# A nanobody against a HicB family antitoxin

The surface covered by this nanobody is a small beta sheet, an acidic loop and the edge of a neighbouring helix. It belongs to a type II toxin-antitoxin system HicB family antitoxin from Methanothrix sp. Structures and outcomes here are unverified predictions from a structural model, not measurements.

Target sequence: MKVPKYHVMLRWEAEDEVYTAWVPSPPGCVTFGKTIDEALDMARDAIEGYVQILIAHDEEVPTDEDIIDRTVEIVAHA

Starting nanobody: DVQLQASGGGSVQAGGSLRLSCVASQNISIFGLMGWYRQVPGSQRERVALIYRGYTDFAGSVEGRFTISRDNAKNSIYLQMNNLKPEDSAVYYCRARNLLSYWGQGTQVTVSS

Modelled complex:
């Protein structure tokens, strides 16, 4: 059985002095930590909890192997 | 549609105590991080206390004097402020976070010497 992997996005929140961690999949996993490692640990715990609930209810566990990230340039006039 | 209502401010003598309350219009379980900030006129808003997933974090100037708690059943967080000093006088704001950021209305705390 493959060990599932999930992409975790991180953003430094200068005002709160924490990192926000969130994932494209599964939805609704948003966590916080004072360091990158702490934020990732919290994200792992949240993802594991979400997955365990789905398994307990015999539901399909989402993966994020189809997730693609890209950037776009915008025009912003002040 | 998310509203945060802060209350509990008032006037108190130095050395006194106050308890601030912040009630959310929605179930606060959707916020992984909540806390309190304060601002005096002419200054930047500063972090006072944060609570997230069983951890608390305090500004150094209030550590040991303030505590923060969260009651999901009442959709509320609280700031217990003990041994208040005149420099604690400010407007206190409740804050909540998920990917978005929400602020409550301020409540005035005035500490006289």
């Amino acid at each position: 059985m493959k060990v599932p992997k999930y992409h975790v996005m991180l953003r430094w929140e200068a005002e709160d002095e924490v990192y926000t961690a969130w994932v494209p999949s599964p939805p609704g996993c948003v966590t916080f930590g004072k360091t990158i490692d702490e934020a990732l640990d919290m994200a792992r715990d949240a993802i594991e909890g979400y997955v365990q609930i789905l398994i307990a209810h015999d539901e399909e566990v989402p993966t994020d192997e189809d997730i693609i990230d890209r950037t776009v340039e915008i025009v912003a006039h002040a | 549609d998310v509203q945060l209502q802060a209350s509990g401010g008032g006037s108190v003598q130095a050395g006194g105590s106050l308890r601030l309350s912040c009630v959310a219009s929605q179930n606060i379980s959707i916020f992984g991080l909540m806390g309190w900030y304060r601002q005096v006129p002419g200054s930047q808003r500063e972090r006072v206390a944060l609570i997230y997933r069983g951890y608390t974090d305090f500004a150094g100037s209030v550590e040991g004097r303030f505590t923060i708690s969260r009651d999901n059943a009442k959709n509320s967080i609280y700031l217990q402020m003990n041994n208040l000093k005149p420099e604690d006088s400010a407007v206190y704001y409740c804050r909540a976070r998920n990917l978005l950021s929400y602020w409550g209305q301020g409540t005035q705390v005035t500490v006289s010497s």

Numbering runs sequentially along each chain, without an antibody scheme, and all mutations are in the binder. Initially, the binder's Leu33 (CDR1) and Tyr52 (CDR2) rest on target Val18 and Phe32. Its CDR3 residues Arg95 and Arg97 pair with the acidic patch of target Glu13, Glu15 and Asp16.

## The sheet and the acidic loop

The first mutant combines I30T in CDR1, Y52T and R53G in CDR2, and L99G in CDR3, and underperforms in silico. It gives up the side chains covering target Val18 and Phe32 (Tyr52), Met42 (Arg53), and Trp22 and Val30 (Leu99). The model cannot place it reliably, and no single mutation can be blamed.

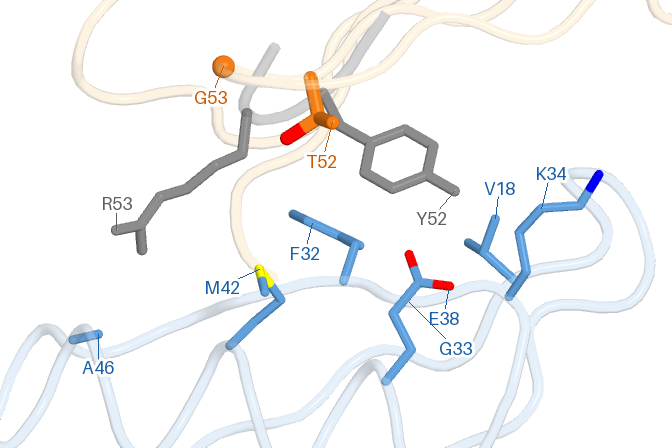
Y52T and R53G on the earlier pose near target Val18, Phe32 and Met42, with old side chains gray, new ones orange and target residues blue. Each close-up shows one of several predicted models, with close polar atoms joined by dashes; the text goes by what most predictions agree on, which may be fewer bonds.

With R97M, predicted affinity decreases. Binder Arg97 forms salt bridges with target Glu13 and Asp16, although it also sits near the positive Arg11. Methionine keeps much of the length without the charge, and no dependable pose remains, suggesting that the salt bridges outweigh that repulsion.

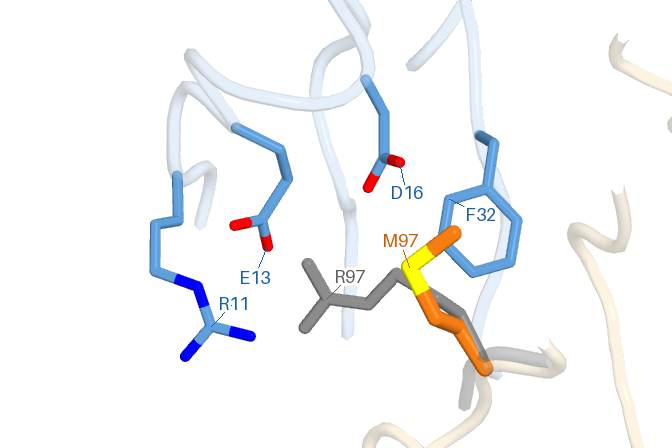
R97M on the earlier pose, beside target Arg11, Glu13 and Asp16.

Y52G, R53G, Y55K and L99G together leave predicted affinity about unchanged, so the starting design stays. The binder shifts, and the backbone of its Gly53 hydrogen-bonds to target Val30 and Thr31. Its Lys55, in CDR2, gains a salt bridge with target Glu38 and packing against Phe32 and Met42. These gains may offset the packing lost from binder Tyr52 and Leu99.

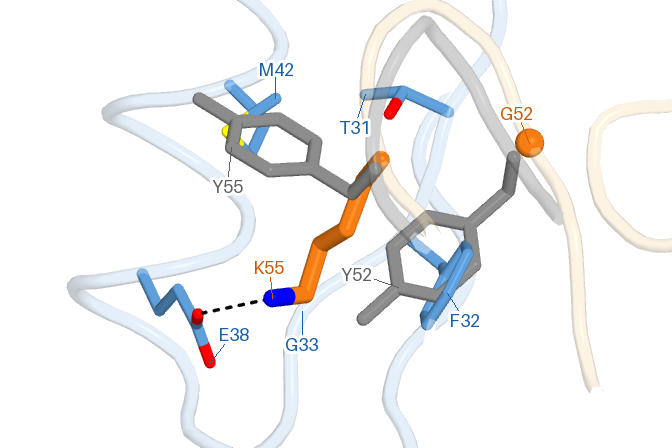
Y55K and Y52G near target Thr31, Phe32 and Glu38, with the old binder laid onto the new pose.

N98F, in CDR3, is less likely to bind, by the model. Binder Asn98 only grazes target Val30 and Phe32, yet replacing it leaves the pose unresolved. A bulky ring may not fit this close to the sheet.

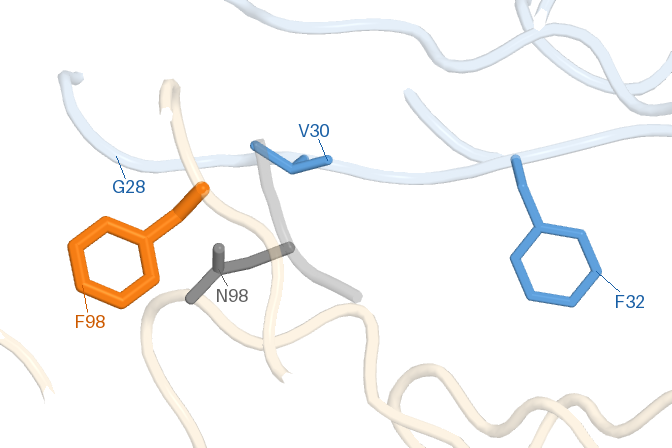
N98F beside target Gly28, Val30 and Phe32.

The modelled interaction gets weaker with G32S, L33P and N98R. No convincing complex emerges. Proline removes the leucine that covers target Val18 and Phe32 and constrains the CDR1 backbone, but the larger residues at binder positions 32 and 98 could also contribute.

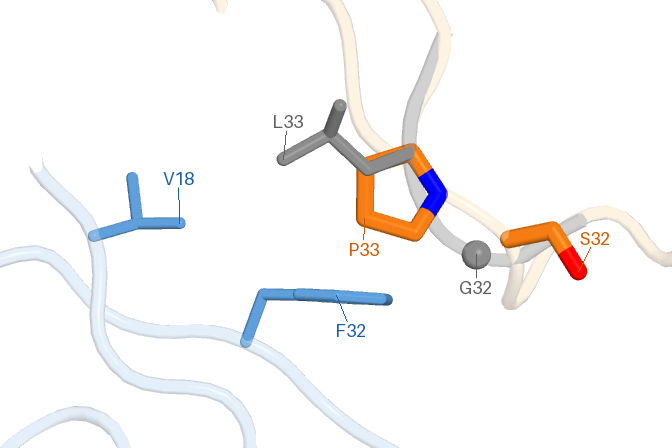
L33P and G32S on the earlier pose, near target Val18 and Phe32.

Combining L33I, Y52M and L99Y is expected to reduce affinity. All three replacements can make hydrophobic contacts, yet the mutant has no settled placement. The surface around target Val18, Phe32 and Val30 may demand particular shapes as well as nonpolar chemistry.

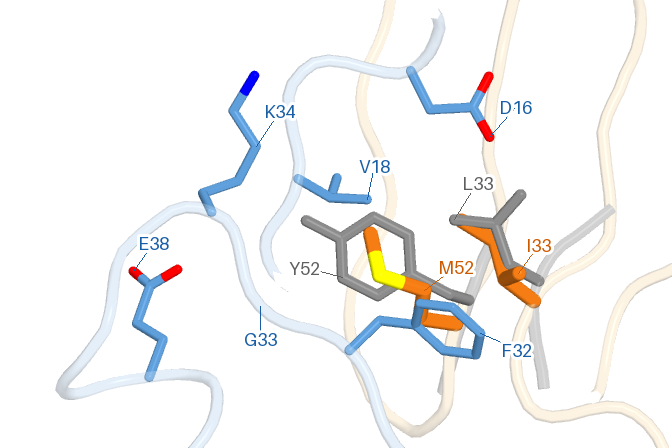
Y52M and L33I near target Val18 and Phe32.

Y55L, R97K and N98V also underperform in silico, with an uncertain pose. Lysine preserves the charge facing target Glu13 and Asp16 but lacks arginine's broad hydrogen-bonding tip. That could matter, though binder positions 55 and 98 change too.

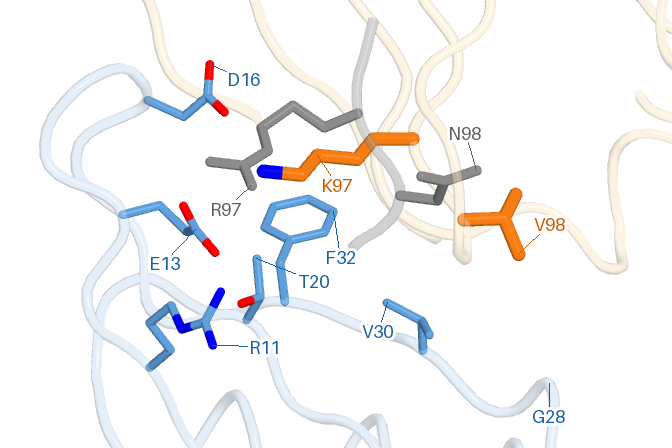
R97K and N98V near target Glu13, Asp16 and Val30.

## CDR1, CDR2 and the helix

With F31W, Y52S and N98T, predicted affinity increases, and this mutant becomes the best design so far. Binder Phe31, in CDR1, has no lasting contact. In the shifted pose, Trp31 lies against target Cys29 and the helix residues Ala46, Gly49, Tyr50 and Ile53, whose small alanine and glycine plausibly leave room for its broad ring. Its backbone hydrogen-bonds to that of target Val30.

Binder Ser52 trades tyrosine's packing on target Val18 for hydrogen bonds to Thr31 and the Val30 backbone. Binder Arg53 leaves target Met42 and pairs with Asp45, while Thr98 makes only light contact.

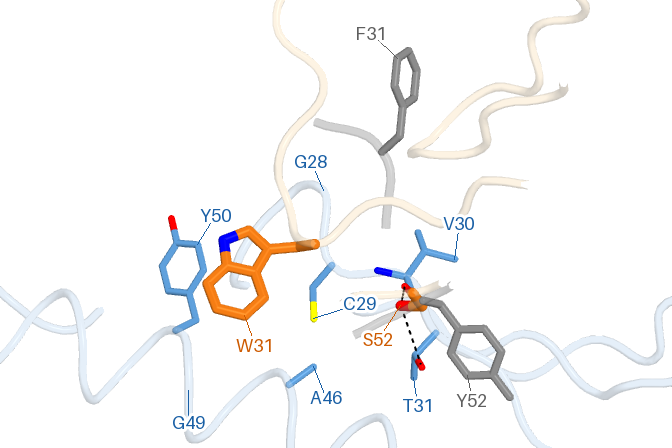
Y52S and F31W near target Val30, Thr31, Ala46 and Tyr50, with the old binder laid onto the new pose.

The reversion W31F makes the modelled interaction much weaker, and the pose becomes unreliable. This isolates binder Trp31 as essential to the new arrangement. Phenylalanine is also aromatic, but probably too small to span the surface from target Cys29 to Ile53.

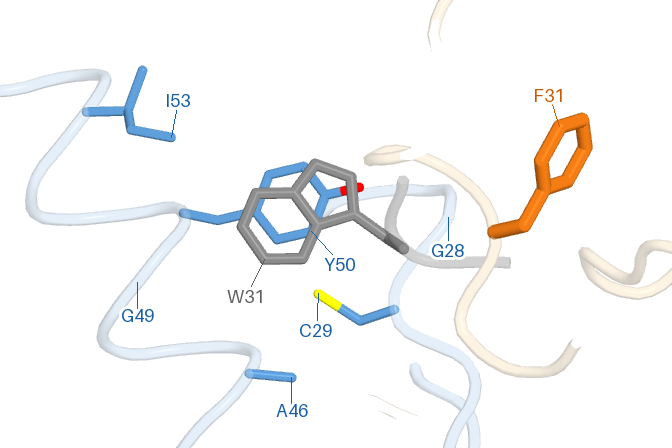
W31F beside target Cys29, Ala46, Tyr50 and Ile53.

G32R is far less likely to bind, by the model. Binder Gly32, next to Trp31, just brushes target Gly28 and Val30. With arginine no clear pose is found, perhaps because the side chain has no room or the loop needs glycine's flexibility.

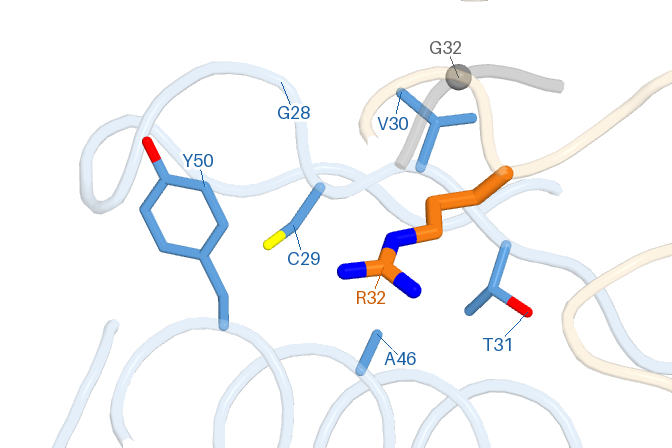
G32R near target Gly28, Cys29 and Val30.

I28V, S52T and R53G are together expected to reduce affinity sharply. Binder Ile28, in CDR1, has no persistent contact, but threonine adds a methyl group where Ser52 meets the sheet, and glycine cannot pair with target Asp45. Without a trustworthy pose, these effects cannot be separated.

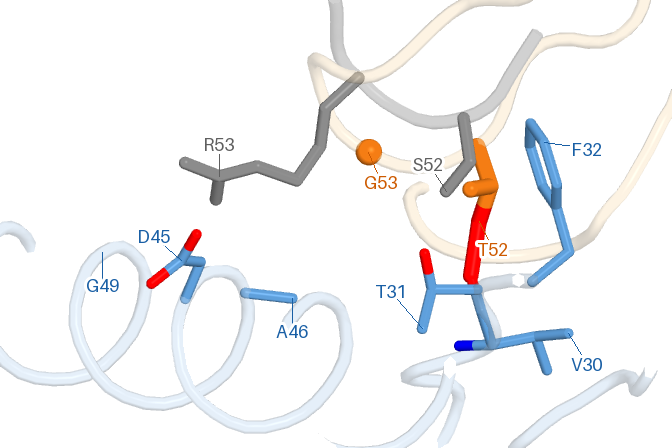
S52T and R53G near target Val30, Thr31 and Asp45.

## CDR3 and the rim of the interface

L100G outperforms in silico and is carried forward. Neither leucine nor glycine at this CDR3 position keeps contact with the target, so the effect appears indirect, perhaps through a more flexible loop. Binder Thr98 gains a hydrogen bond to the target Gly28 backbone, Trp31 reaches target Pro26 and Tyr55 packs against target Glu38, while Ser52 lets go of target Thr31.

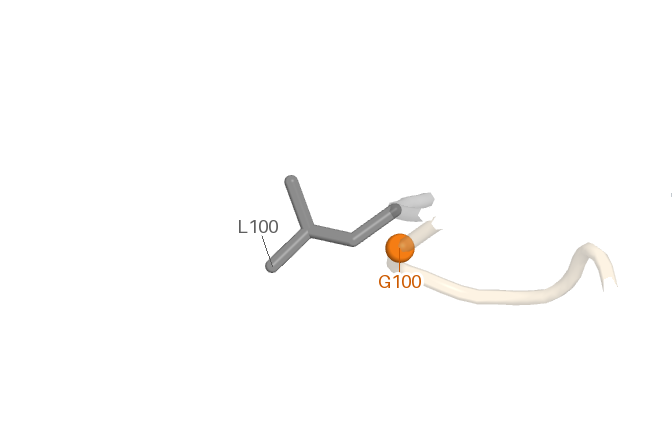
L100G, with no target residue close enough to be drawn.

Predicted affinity decreases steeply with W31F, Y55K, R97E and T98R, and the model finds no firm placement. Besides removing the tryptophan, this mutant puts a negative charge where binder Arg97 pairs with target Glu13 and Asp16. It also replaces Tyr55, which hydrogen-bonds to target Glu38, and enlarges position 98.

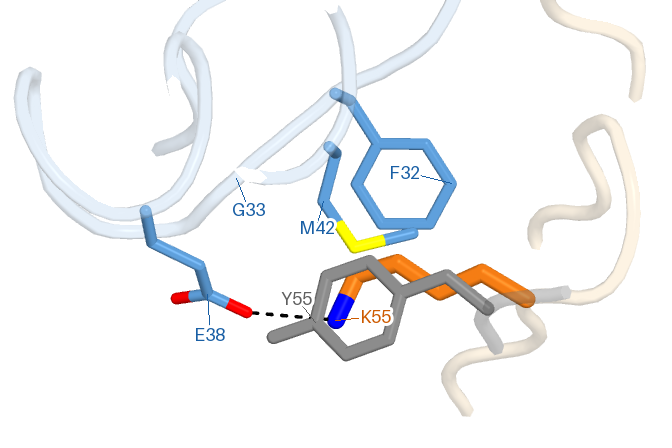
Y55K beside target Phe32, Glu38 and Met42.

S29F, M34S, G54D and L99W make the modelled interaction stronger, and all four join the best design so far. The CDR1 positions 29 and 34 and CDR2 position 54 have no regular target contact before or after, and binder Trp99 rests on target Gly28 just as leucine does. Binder Leu33 gains target Thr20, while Trp31 loses Pro26, Cys29 and Ala46. These contacts do not explain the gain.

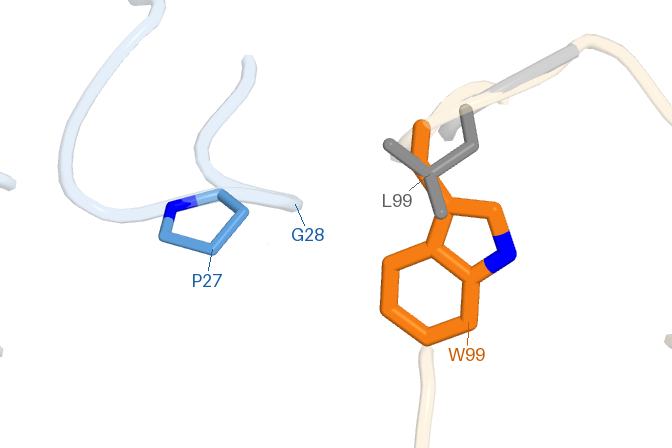
L99W beside target Pro27 and Gly28.

The mutant carrying W31M, L33S, R97V and T98S underperforms badly in silico and has no well-defined pose. It removes the ring on the target helix, the leucine covering target Thr20, Val30 and Phe32, and the salt bridge to target Asp16. Any of these losses could contribute.

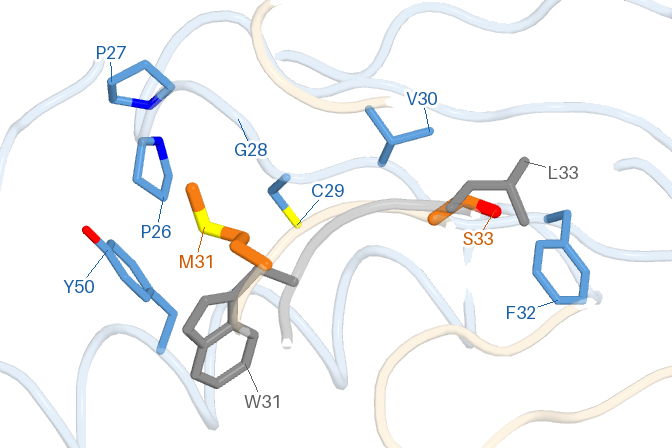
W31M and L33S near target Val30, Phe32 and Tyr50.

## CDR2 between sheet and helix

With R53P, Y55H and T98V, the binder is less likely to bind, by the model, though it retains a pose. Binder Pro53 still touches target Ala46 but loses the salt bridge to Asp45. Binder His55 keeps the packing on target Phe32 and Met42, exchanging a hydrogen bond to Glu38 for one to the Phe32 backbone, and Val98 remains peripheral. New bonds from binder Ser52 and Asp54 to target Thr31 apparently do not compensate for these losses and for Ser52's lost bond to target Val30.

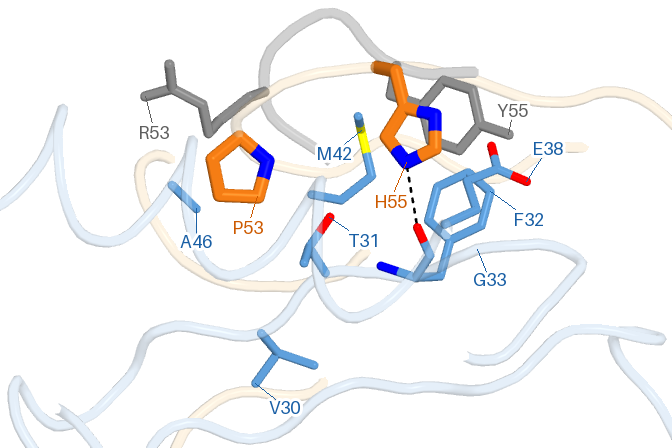
Y55H and R53P near target Phe32, Glu38, Met42 and Ala46.

For W31F, S52R, Y55K and F58Y, the expected result is a large reduction in affinity. The model cannot position this mutant with confidence. Losing binder Trp31 may be enough, and arginine could also crowd the spot where Ser52 bonds to the target Val30 backbone. Binder Phe58, in CDR2, has no stable contact to lose.

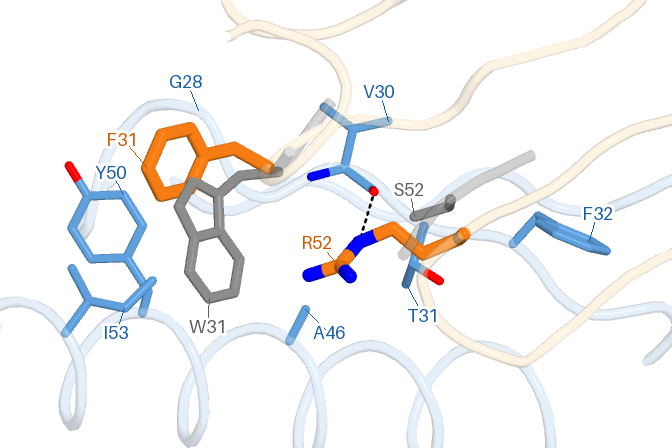
W31F and S52R near target Val30, Phe32 and Tyr50.

## What this target wants from a binder

The best design overall carries S29F, F31W, M34S, Y52S, G54D, N98T, L99W and L100G. Its predicted affinity is far higher than that of the start, although the modelled interface is only moderately confident.

Final nanobody: DVQLQASGGGSVQAGGSLRLSCVASQNIFIWGLSGWYRQVPGSQRERVALISRDYTDFAGSVEGRFTISRDNAKNSIYLQMNNLKPEDSAVYYCRARTWGSYWGQGTQVTVSS

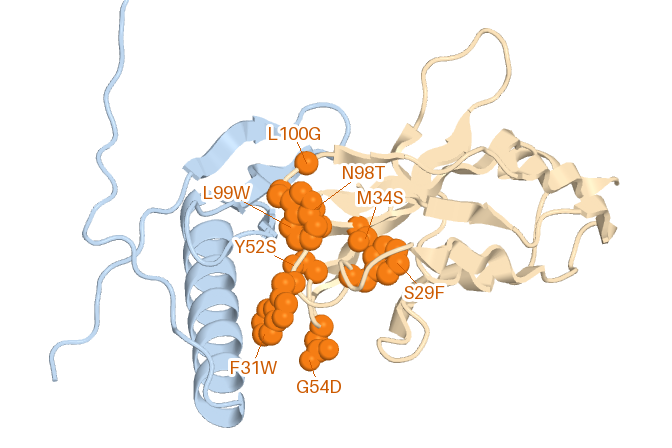
The final complex, with the target pale blue, the binder pale orange and side chains that differ from the start as orange spheres.

The predictions favor tryptophan at binder position 31, lying on target Gly49, Tyr50 and Ile53 with its backbone bonded to Val30. Beside it they favor glycine at 32 and a leucine at 33 that covers the sheet. In CDR2, the preferred combination has a small serine at 52 bonded to the target backbone, arginine at 53 facing Asp45, and tyrosine at 55 against Phe32, Glu38 and Met42, although these are never tested singly.

The target's acidic loop appears to want positive and polar partners. Binder Arg97 pairs with target Asp16 and framework Arg45 with Glu15, supported by hydrogen bonds from binder Tyr37 and Arg47. Nearby, binder Leu50 packs on the sheet and Asp57 pairs with target Lys34. Glycine at binder position 100 helps in silico without touching the target.

The model argues against shrinking Trp31, removing the charge at binder position 97, or placing bulky side chains at binder positions 32 and 98.